# Designing a nanobody against a DRTGG domain

The target is a DRTGG domain-containing protein from an Armatimonadota bacterium.

Target sequence: MRWSDLVAALDATEAVSAPDFEFENCAAADLLSDILGTDKEDFVILTGQASPQAIRTAIAVGALGMVVVRGKHLPAETIALAENHGVPLAVTRLRMFETCVTAGEHLWTSPSIKS

Starting nanobody, numbered sequentially along the chain: QVQLVESGGGLVQSGDSLRLSCTASGRTFSLLMMGWYRQAPGKRRELVADITTGGKPAYADSVKGRFTISRDNTKDTVYLQMNSLKPEDTAVYYCNAFDTSEIEEYWGKGTQVTVSS

This is the structural model for those sequences.
Amino acid sequence: MRWSDLVAALDATEAVSAPDFEFENCAAADLLSDILGTDKEDFVILTGQASPQAIRTAIAVGALGMVVVRGKHLPAETIALAENHGVPLAVTRLRMFETCVTAGEHLWTSPSIKS
Amino acid sequence: QVQLVESGGGLVQSGDSLRLSCTASGRTFSLLMMGWYRQAPGKRRELVADITTGGKPAYADSVKGRFTISRDNTKDTVYLQMNSLKPEDTAVYYCNAFDTSEIEEYWGKGTQVTVSS
């Protein structure tokens, strides 16, 4: 799935953009300790956390990007960390459950393009 | 607990260089994401540079090309080499550590850097 497709599907606003990329999975959690414990690869984080610590956690686990749910305000420090480290960062007005369902529908149930 | 001790601040002239150091104690240094922040009078504290546990640096746009962050895990020390200093770089510079294993943040007491025109 492409990052740009996820952003569009979630009607999200990008706070930090980067060149488009593909990812294979999502890690959804509100506790940073749960995100820190993930063993996924090539994944995007879905979280209710808007703090700078969320970005530092994303960097530590090698996440490809982060989506913040519920339309939360992103502090300037959060945006600066993401920008400086090249971490794509977006905000959706959707709540966590709807965000996860939408991401899952596009990530795992999208039909292949027939040629 | 992590203790952070900064050094290397001072009064310099525009165009000069300074090197800041920050020594960490109390936790395994290789698990810390290290950084430098600065705060000028009447302004919010801002990120200057940070460096991951793996040694990958990142910089604020205002200092790119002039400042270099590095770390020496054998000395538990992070450095900020500041070249081509400008009066707008005048601030208290704070060392920051983020412990990725405990999700905790630590701050130094700061060191003053003053750049005269």

All structures here are computed, and each change in binding reflects how a prediction model rates the variant's interface, not a measurement.

## 1. Phe98Tyr and Ile103Val

The first variant carries Phe98Tyr and Ile103Val in the nanobody's CDR3, and it is predicted to bind more weakly than its parent, the starting design. In the parent, Phe98 rests against the target's Gln53 and Arg56, while Ile103 covers target Leu32, Ser33 and Leu36. Tyrosine adds a polar hydroxyl and valine shortens a hydrophobic side chain, so either could disturb the packing. The variant cannot be placed reliably on the target, and the parent stays.

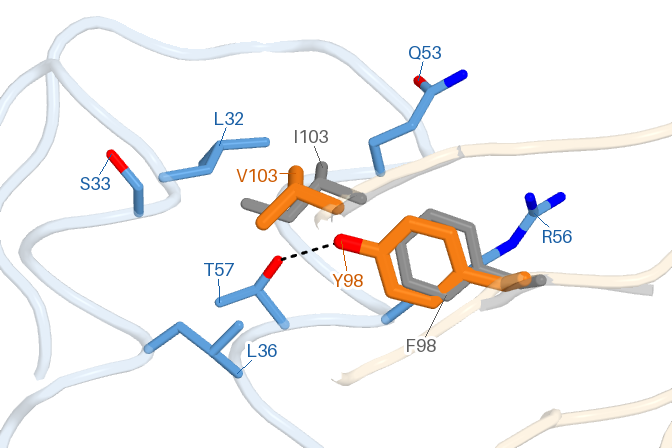
Phe98Tyr and Ile103Val near target Leu32, Leu36, Gln53 and Arg56, with old side chains in gray, new ones in orange and target residues in blue. These views use one predicted model apiece and draw its polar contacts as dashes; the discussion ignores those that don't recur across predictions.

## 2. Phe98Met and Ser101Glu

With Phe98Met and Ser101Glu, predicted affinity falls sharply. Methionine replaces the flat ring beside target Gln53 and Arg56 with a flexible chain, while glutamate adds charge at a CDR3 position that has no stable target contact. Losing the ring is the likelier cause, though the mutations are not separated and the variant's binding geometry is uncertain.

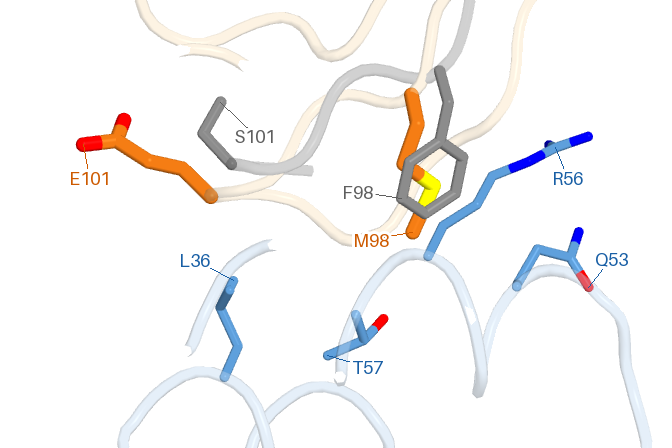
Phe98Met and Ser101Glu, shown with target Leu36, Gln53, Arg56 and Thr57.

## 3. Phe98Arg

Phe98Arg alone is predicted to be strongly deleterious, so here position 98 itself is responsible. An aromatic ring can lie favorably against an arginine such as target Arg56, whereas a second arginine brings like charge. No dependable model of the complex emerges, so repulsion and lost packing remain inferences.

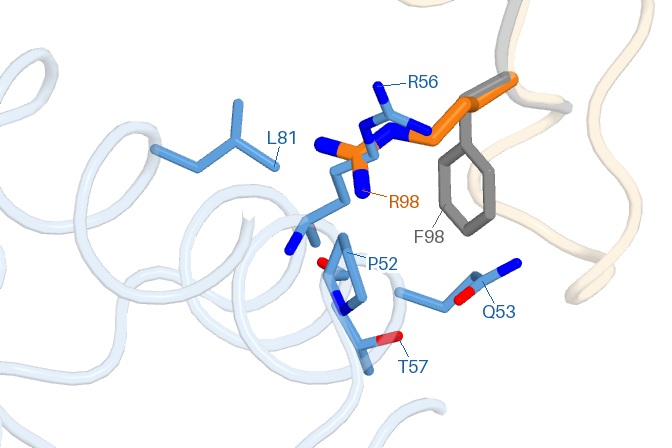
Phe98Arg laid onto the parent's pose, near target Gln53, Arg56 and Thr57.

## 4. Asn96Tyr and Phe98Leu

Combining Asn96Tyr with Phe98Leu is expected to hurt considerably. Both CDR3 residues meet target Arg56 in the parent, Asn96 through a hydrogen bond and Phe98 through packing. Tyrosine is much bulkier than asparagine, and leucine is hydrophobic but has no aromatic face. The arginine may lose both partners, although the new arrangement is unresolved.

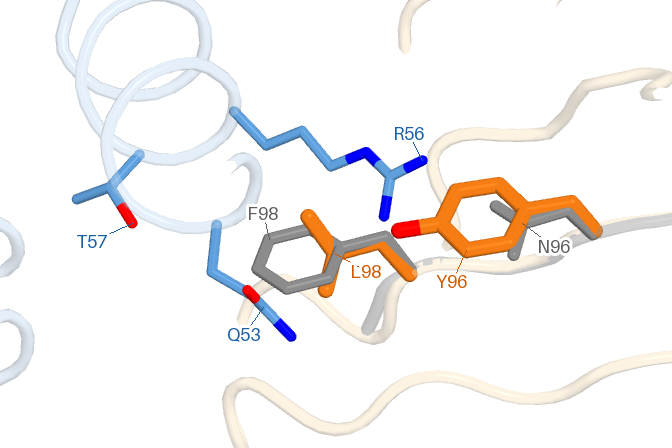
Asn96Tyr and Phe98Leu superimposed on the parent's pose, with target Gln53, Arg56 and Thr57.

## 5. Asp50Pro and Thr100Phe

The variant with Asp50Pro and Thr100Phe is predicted to bind far more weakly. In the parent, Asp50 of CDR2 lies against target His85 and hydrogen-bonds to it, and Thr100 of CDR3 touches target Ala60. Proline cannot make that side-chain bond and may distort the strand, while phenylalanine needs more room than threonine. With two changes and no trustworthy pose, neither mutation can be judged alone.

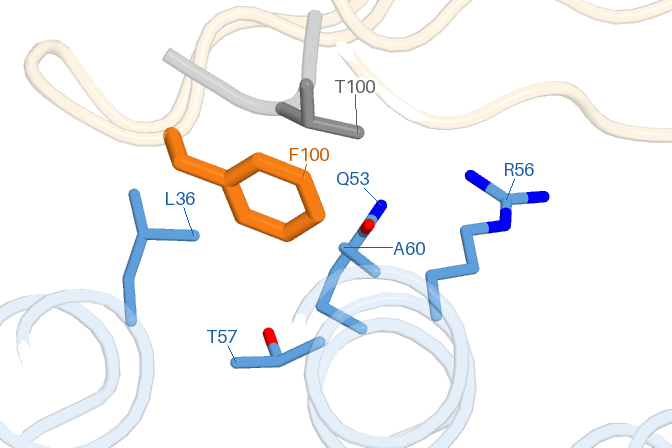
Thr100Phe near target Leu36, Arg56, Thr57 and Ala60.

## 6. Tyr59Gln, Asn96Trp and Phe98Tyr

Tyr59Gln, Asn96Trp and Phe98Tyr together are expected to hurt. Tyr59, in CDR2, only grazes target Asn84, so the changes around target Arg56 look more important: a large indole replaces the hydrogen-bonding Asn96, and the ring at 98 gains a hydroxyl. The docking is again uncertain. Both Tyr98 variants lose less than those with no ring there, which hints that aromaticity matters, although the accompanying mutations differ.

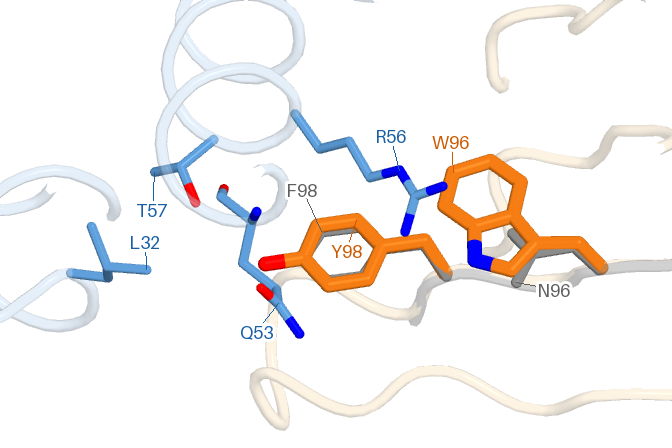
Asn96Trp and Phe98Tyr laid onto the parent's pose, beside target Gln53, Arg56 and Thr57.

## 7. Met33His, Thr53Ser and Thr100Leu

With Met33His, Thr53Ser and Thr100Leu, predicted affinity rises substantially. Leu100 keeps threonine's contact with target Ala60 and also reaches target Leu36, a good match for a nonpolar side chain. In CDR1, His33 still packs against target Arg56 but gives up methionine's contact with His85. CDR2 position 53 makes no lasting contact before or after. Elsewhere, the nanobody's Glu105 gains a hydrogen bond to target Gln53.

Wider hydrophobic coverage at 100 is a plausible explanation, but no mutation is isolated. All three carry forward into the new parent.

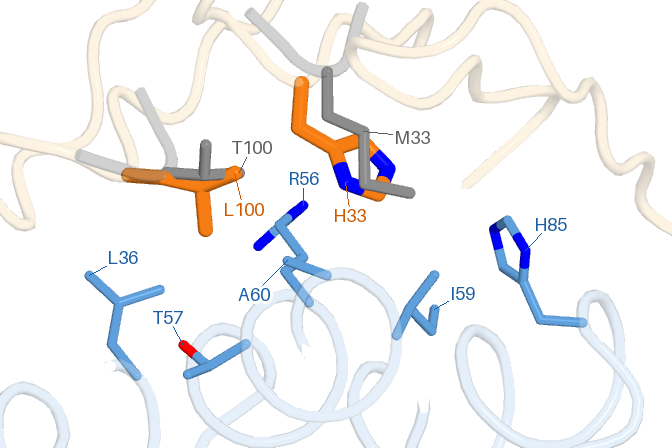
Thr100Leu and Met33His with target Leu36, Arg56, Ala60 and His85.

## 8. His33Arg and Phe98Leu

His33Arg paired with Phe98Leu is predicted to be highly deleterious. The parent holds both rings against target Arg56. This variant removes them and puts a positive charge at 33, where it could repel that arginine. The model settles on no clear pose, and since Phe98Leu also appears in variant 4, the loss cannot be assigned to Arg33 alone.

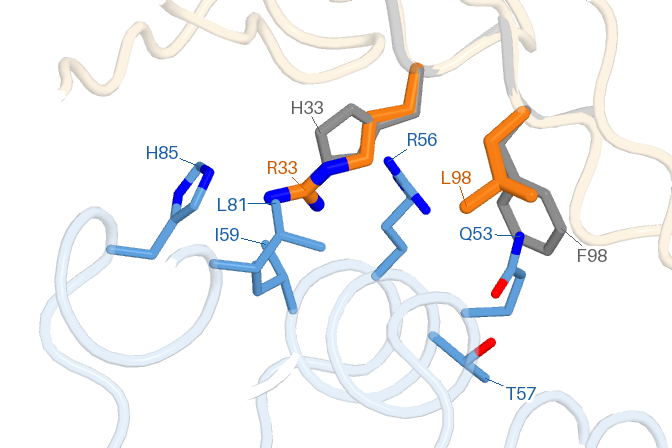
His33Arg and Phe98Leu overlaid on the parent's pose, with target Gln53, Arg56 and His85.

## 9. Asp50Lys, Phe98Val and Leu100Ala

Predicted affinity falls steeply with Asp50Lys, Phe98Val and Leu100Ala. Lysine reverses the charge beside target His85, valine offers less surface to target Gln53 and Arg56, and alanine is probably too short to span target Leu36 and Ala60. The complex is poorly defined, and any of these changes could contribute.

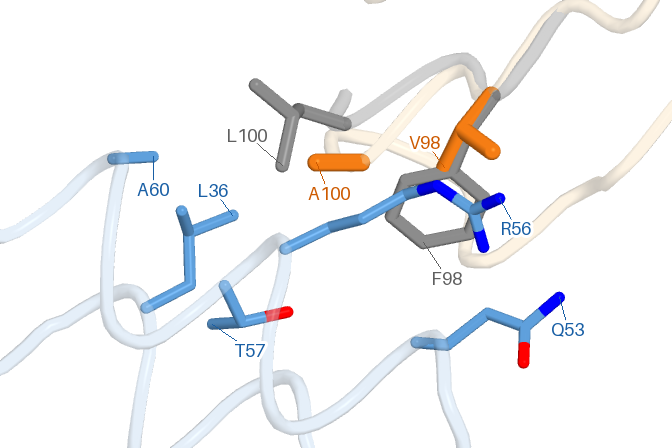
Phe98Val and Leu100Ala laid onto the parent's pose, near target Leu36, Gln53, Arg56 and Ala60.

## 10. Asp50Asn, Thr52Ile and Glu105Leu

A variant combining Asp50Asn, Thr52Ile and Glu105Leu is expected to hurt badly. In the parent, Glu105 of CDR3 forms a salt bridge with target Arg56 and a hydrogen bond with Gln53. Leucine can make neither, though it would relieve a like-charge approach to target Glu77. Asparagine neutralizes the partner of target His85, and isoleucine enlarges a CDR2 residue that just brushes target Ile59 and His85. Losing the two acidic groups may be the main cost, but there is no reliable structure to confirm it.

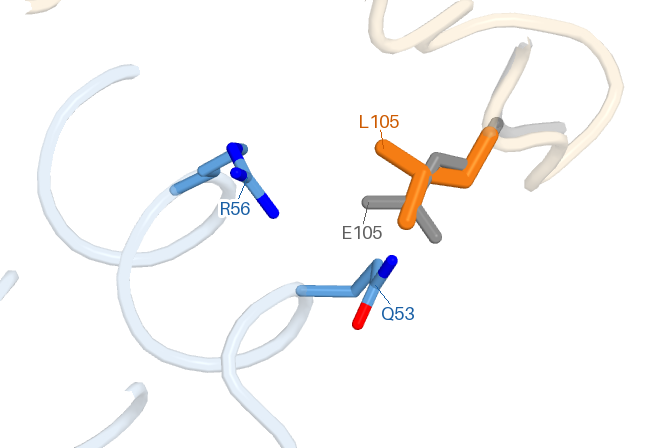
Glu105Leu superimposed on the parent's pose, with target Gln53 and Arg56.

## 11. Gly54Glu and Leu100Phe

The variant carrying Gly54Glu and Leu100Phe is predicted to bind more tightly, and it becomes the parent. Phe100 retains leucine's contacts with target Leu36 and Ala60 and adds packing against Arg56. Position 54, in CDR2, has no persistent target contact as either residue, so the broader ring is the likelier source of the gain. Phe100 also appears in variant 5, which suggests that Asp50Pro causes the loss there, although the backgrounds differ.

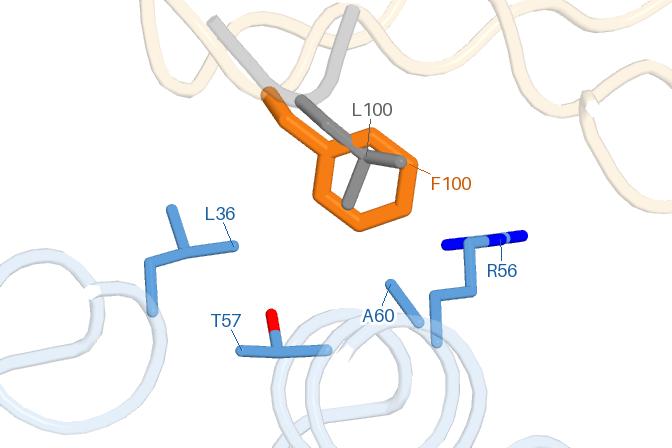
Leu100Phe among target Leu36, Arg56, Thr57 and Ala60.

## 12. His33Tyr

On its own, His33Tyr is predicted to be deleterious. Tyrosine keeps histidine's packing against target Arg56 and even adds a hydrogen bond to target His85, so the contacts do not explain the loss. The larger ring may fit less comfortably, or burying its hydroxyl may cost more than the bond returns. His33 stays.

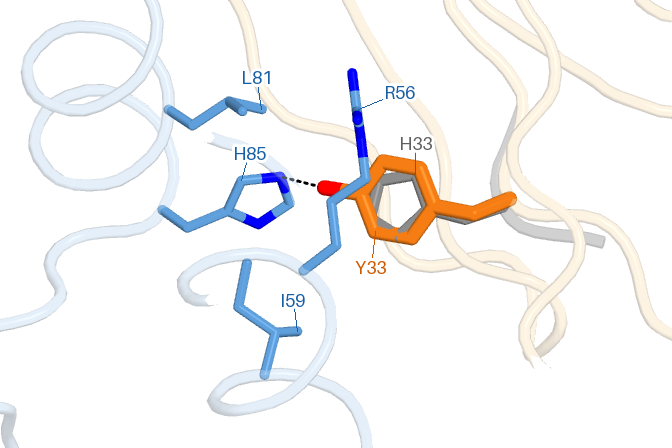
His33Tyr with target Arg56, Ile59, Leu81 and His85.

## 13. Ile103Phe

The single mutation Ile103Phe is expected to help. In the current parent, Ile103 packs against only target Leu32, whereas phenylalanine extends across Leu32, Ser33 and Leu36. The larger nonpolar surface appears to suit this leucine-rich stretch of helix. The mutation is kept in the new parent.

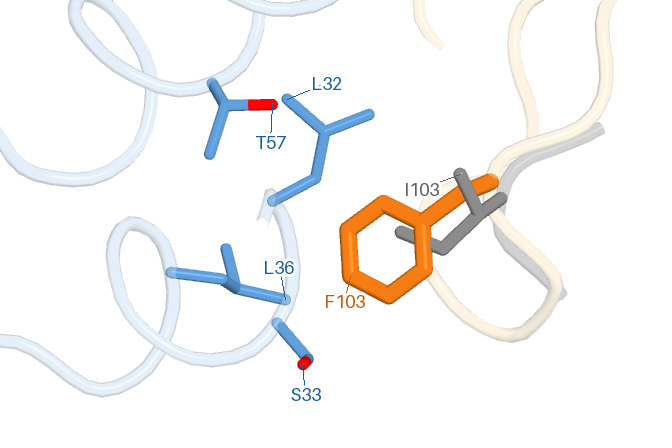
Ile103Phe beside target Leu32, Ser33 and Leu36.

## 14. Thr52Phe and Phe100Ser

With Thr52Phe and Phe100Ser, the nanobody is predicted to bind much more weakly. Phe52 turns threonine's marginal contact into packing against target Arg56, Ile59, Ala60 and His85. However, the parent's Phe100 covers target Leu36, Arg56, Thr57 and Ala60, and serine is left just skimming Leu36. The new ring apparently cannot compensate for the one removed, though Phe52 could also carry a cost of its own.

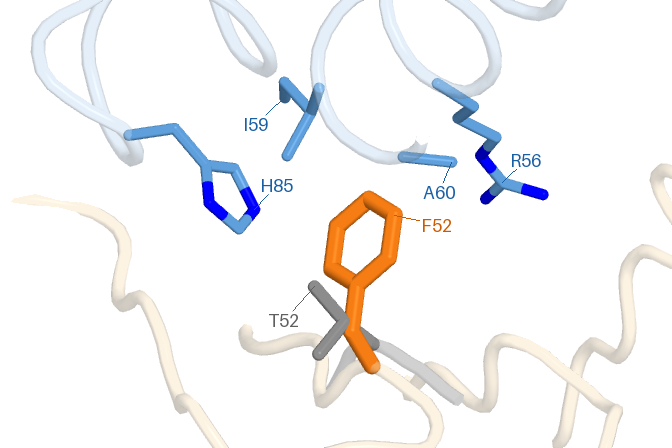
Thr52Phe near target Arg56, Ile59, Ala60 and His85.

## 15. Phe100Leu, Phe103Ile and Glu105Asp

Phe100Leu, Phe103Ile and Glu105Asp together bring a large fall in predicted affinity. Leu100 holds target Leu36 and Ala60 but loses Arg56 and Thr57, while Ile103 holds target Leu32 and Ser33 but loses Leu36. Asp105 preserves the salt bridge to target Arg56, adds a hydrogen bond to Gln53 and no longer sits close to Glu77. Because these polar contacts look favorable, reduced packing is the likelier explanation, in agreement with variants 11 and 13.

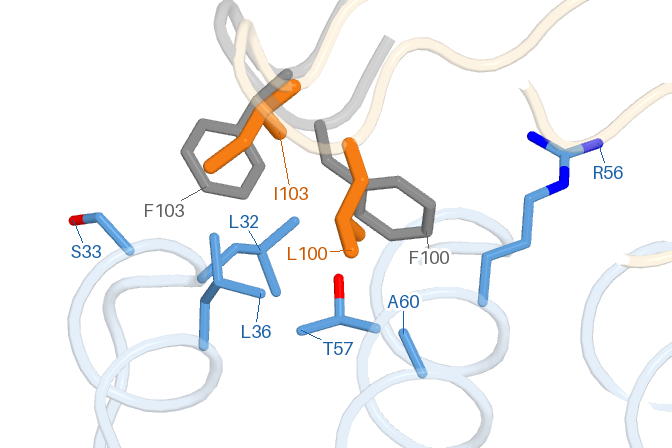
Phe100Leu and Phe103Ile with target Leu32, Ser33, Leu36, Arg56, Thr57 and Ala60.

## 16. Ala58Arg

Ala58Arg is predicted to be severely deleterious. In the parent, this CDR2 alanine sits against target Asn84 and His85. A long, charged side chain probably cannot fit where a methyl group does, though the variant yields no convincing pose in which to check for a clash. The parent stays.

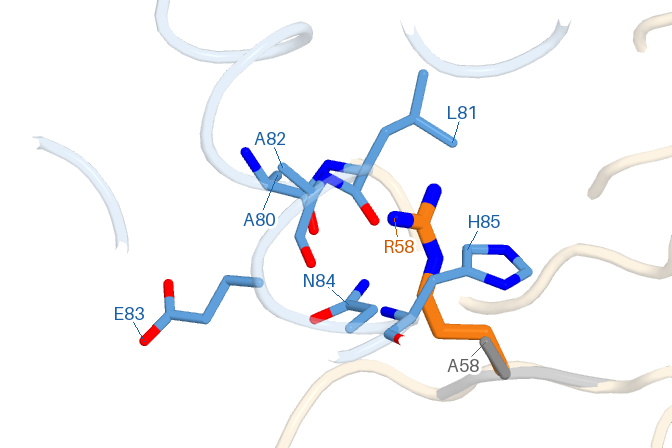
Ala58Arg laid onto the parent's pose, near target Leu81, Asn84 and His85.

## What the target wants from a binder

The best design is variant 13, which carries Met33His, Thr53Ser, Gly54Glu, Thr100Phe and Ile103Phe. Its interface is modelled with confidence, and it is predicted to bind far more tightly than the starting nanobody.

Final sequence: QVQLVESGGGLVQSGDSLRLSCTASGRTFSLLHMGWYRQAPGKRRELVADITSEGKPAYADSVKGRFTISRDNTKDTVYLQMNSLKPEDTAVYYCNAFDFSEFEEYWGKGTQVTVSS

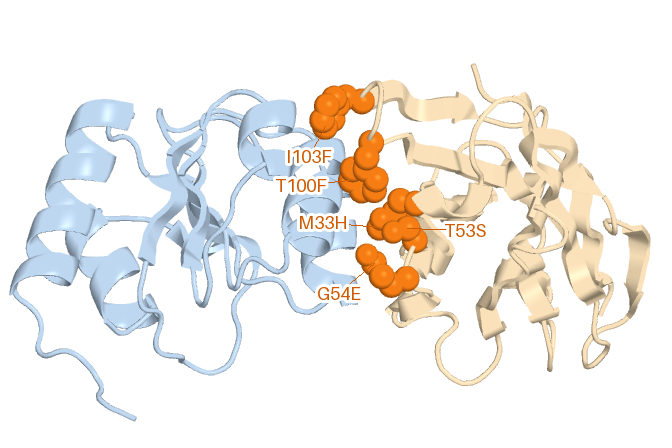
The final complex, with the target in pale blue, the nanobody in pale orange and the side chains that differ from the start as orange spheres.

The predictions favor aromatic packing from CDR3 across the target's helices. Phe98 lies against target Gln53 and Arg56, and every variant that replaces it fares worse, although only arginine is tested alone. Phe100 spans target Leu36, Arg56, Thr57 and Ala60, and Phe103 covers target Leu32, Ser33 and Leu36. Smaller side chains at these two positions appear to leave useful surface uncovered.

Target Arg56 is the center of the site. Besides the rings at 98 and 100, it meets the nanobody's His33, a hydrogen bond from framework Tyr37 and a salt bridge from Glu105. The predictions favor histidine over tyrosine at 33 and are consistent with a need for an acid at 105.

On the neighboring target helix, framework Tyr37 and Leu47, neither of them varied, contact Glu77, Ala80 and Leu81. The favored design also keeps Asp50 hydrogen-bonded to target His85 and a small Ala58 against target Asn84 and His85. Ser53 and Glu54 of the nanobody make no stable contact and may simply be passengers.

The predictions argue against positive charge next to target Arg56, a long, charged side chain at nanobody position 58, and giving up the CDR3 rings in exchange for contacts elsewhere.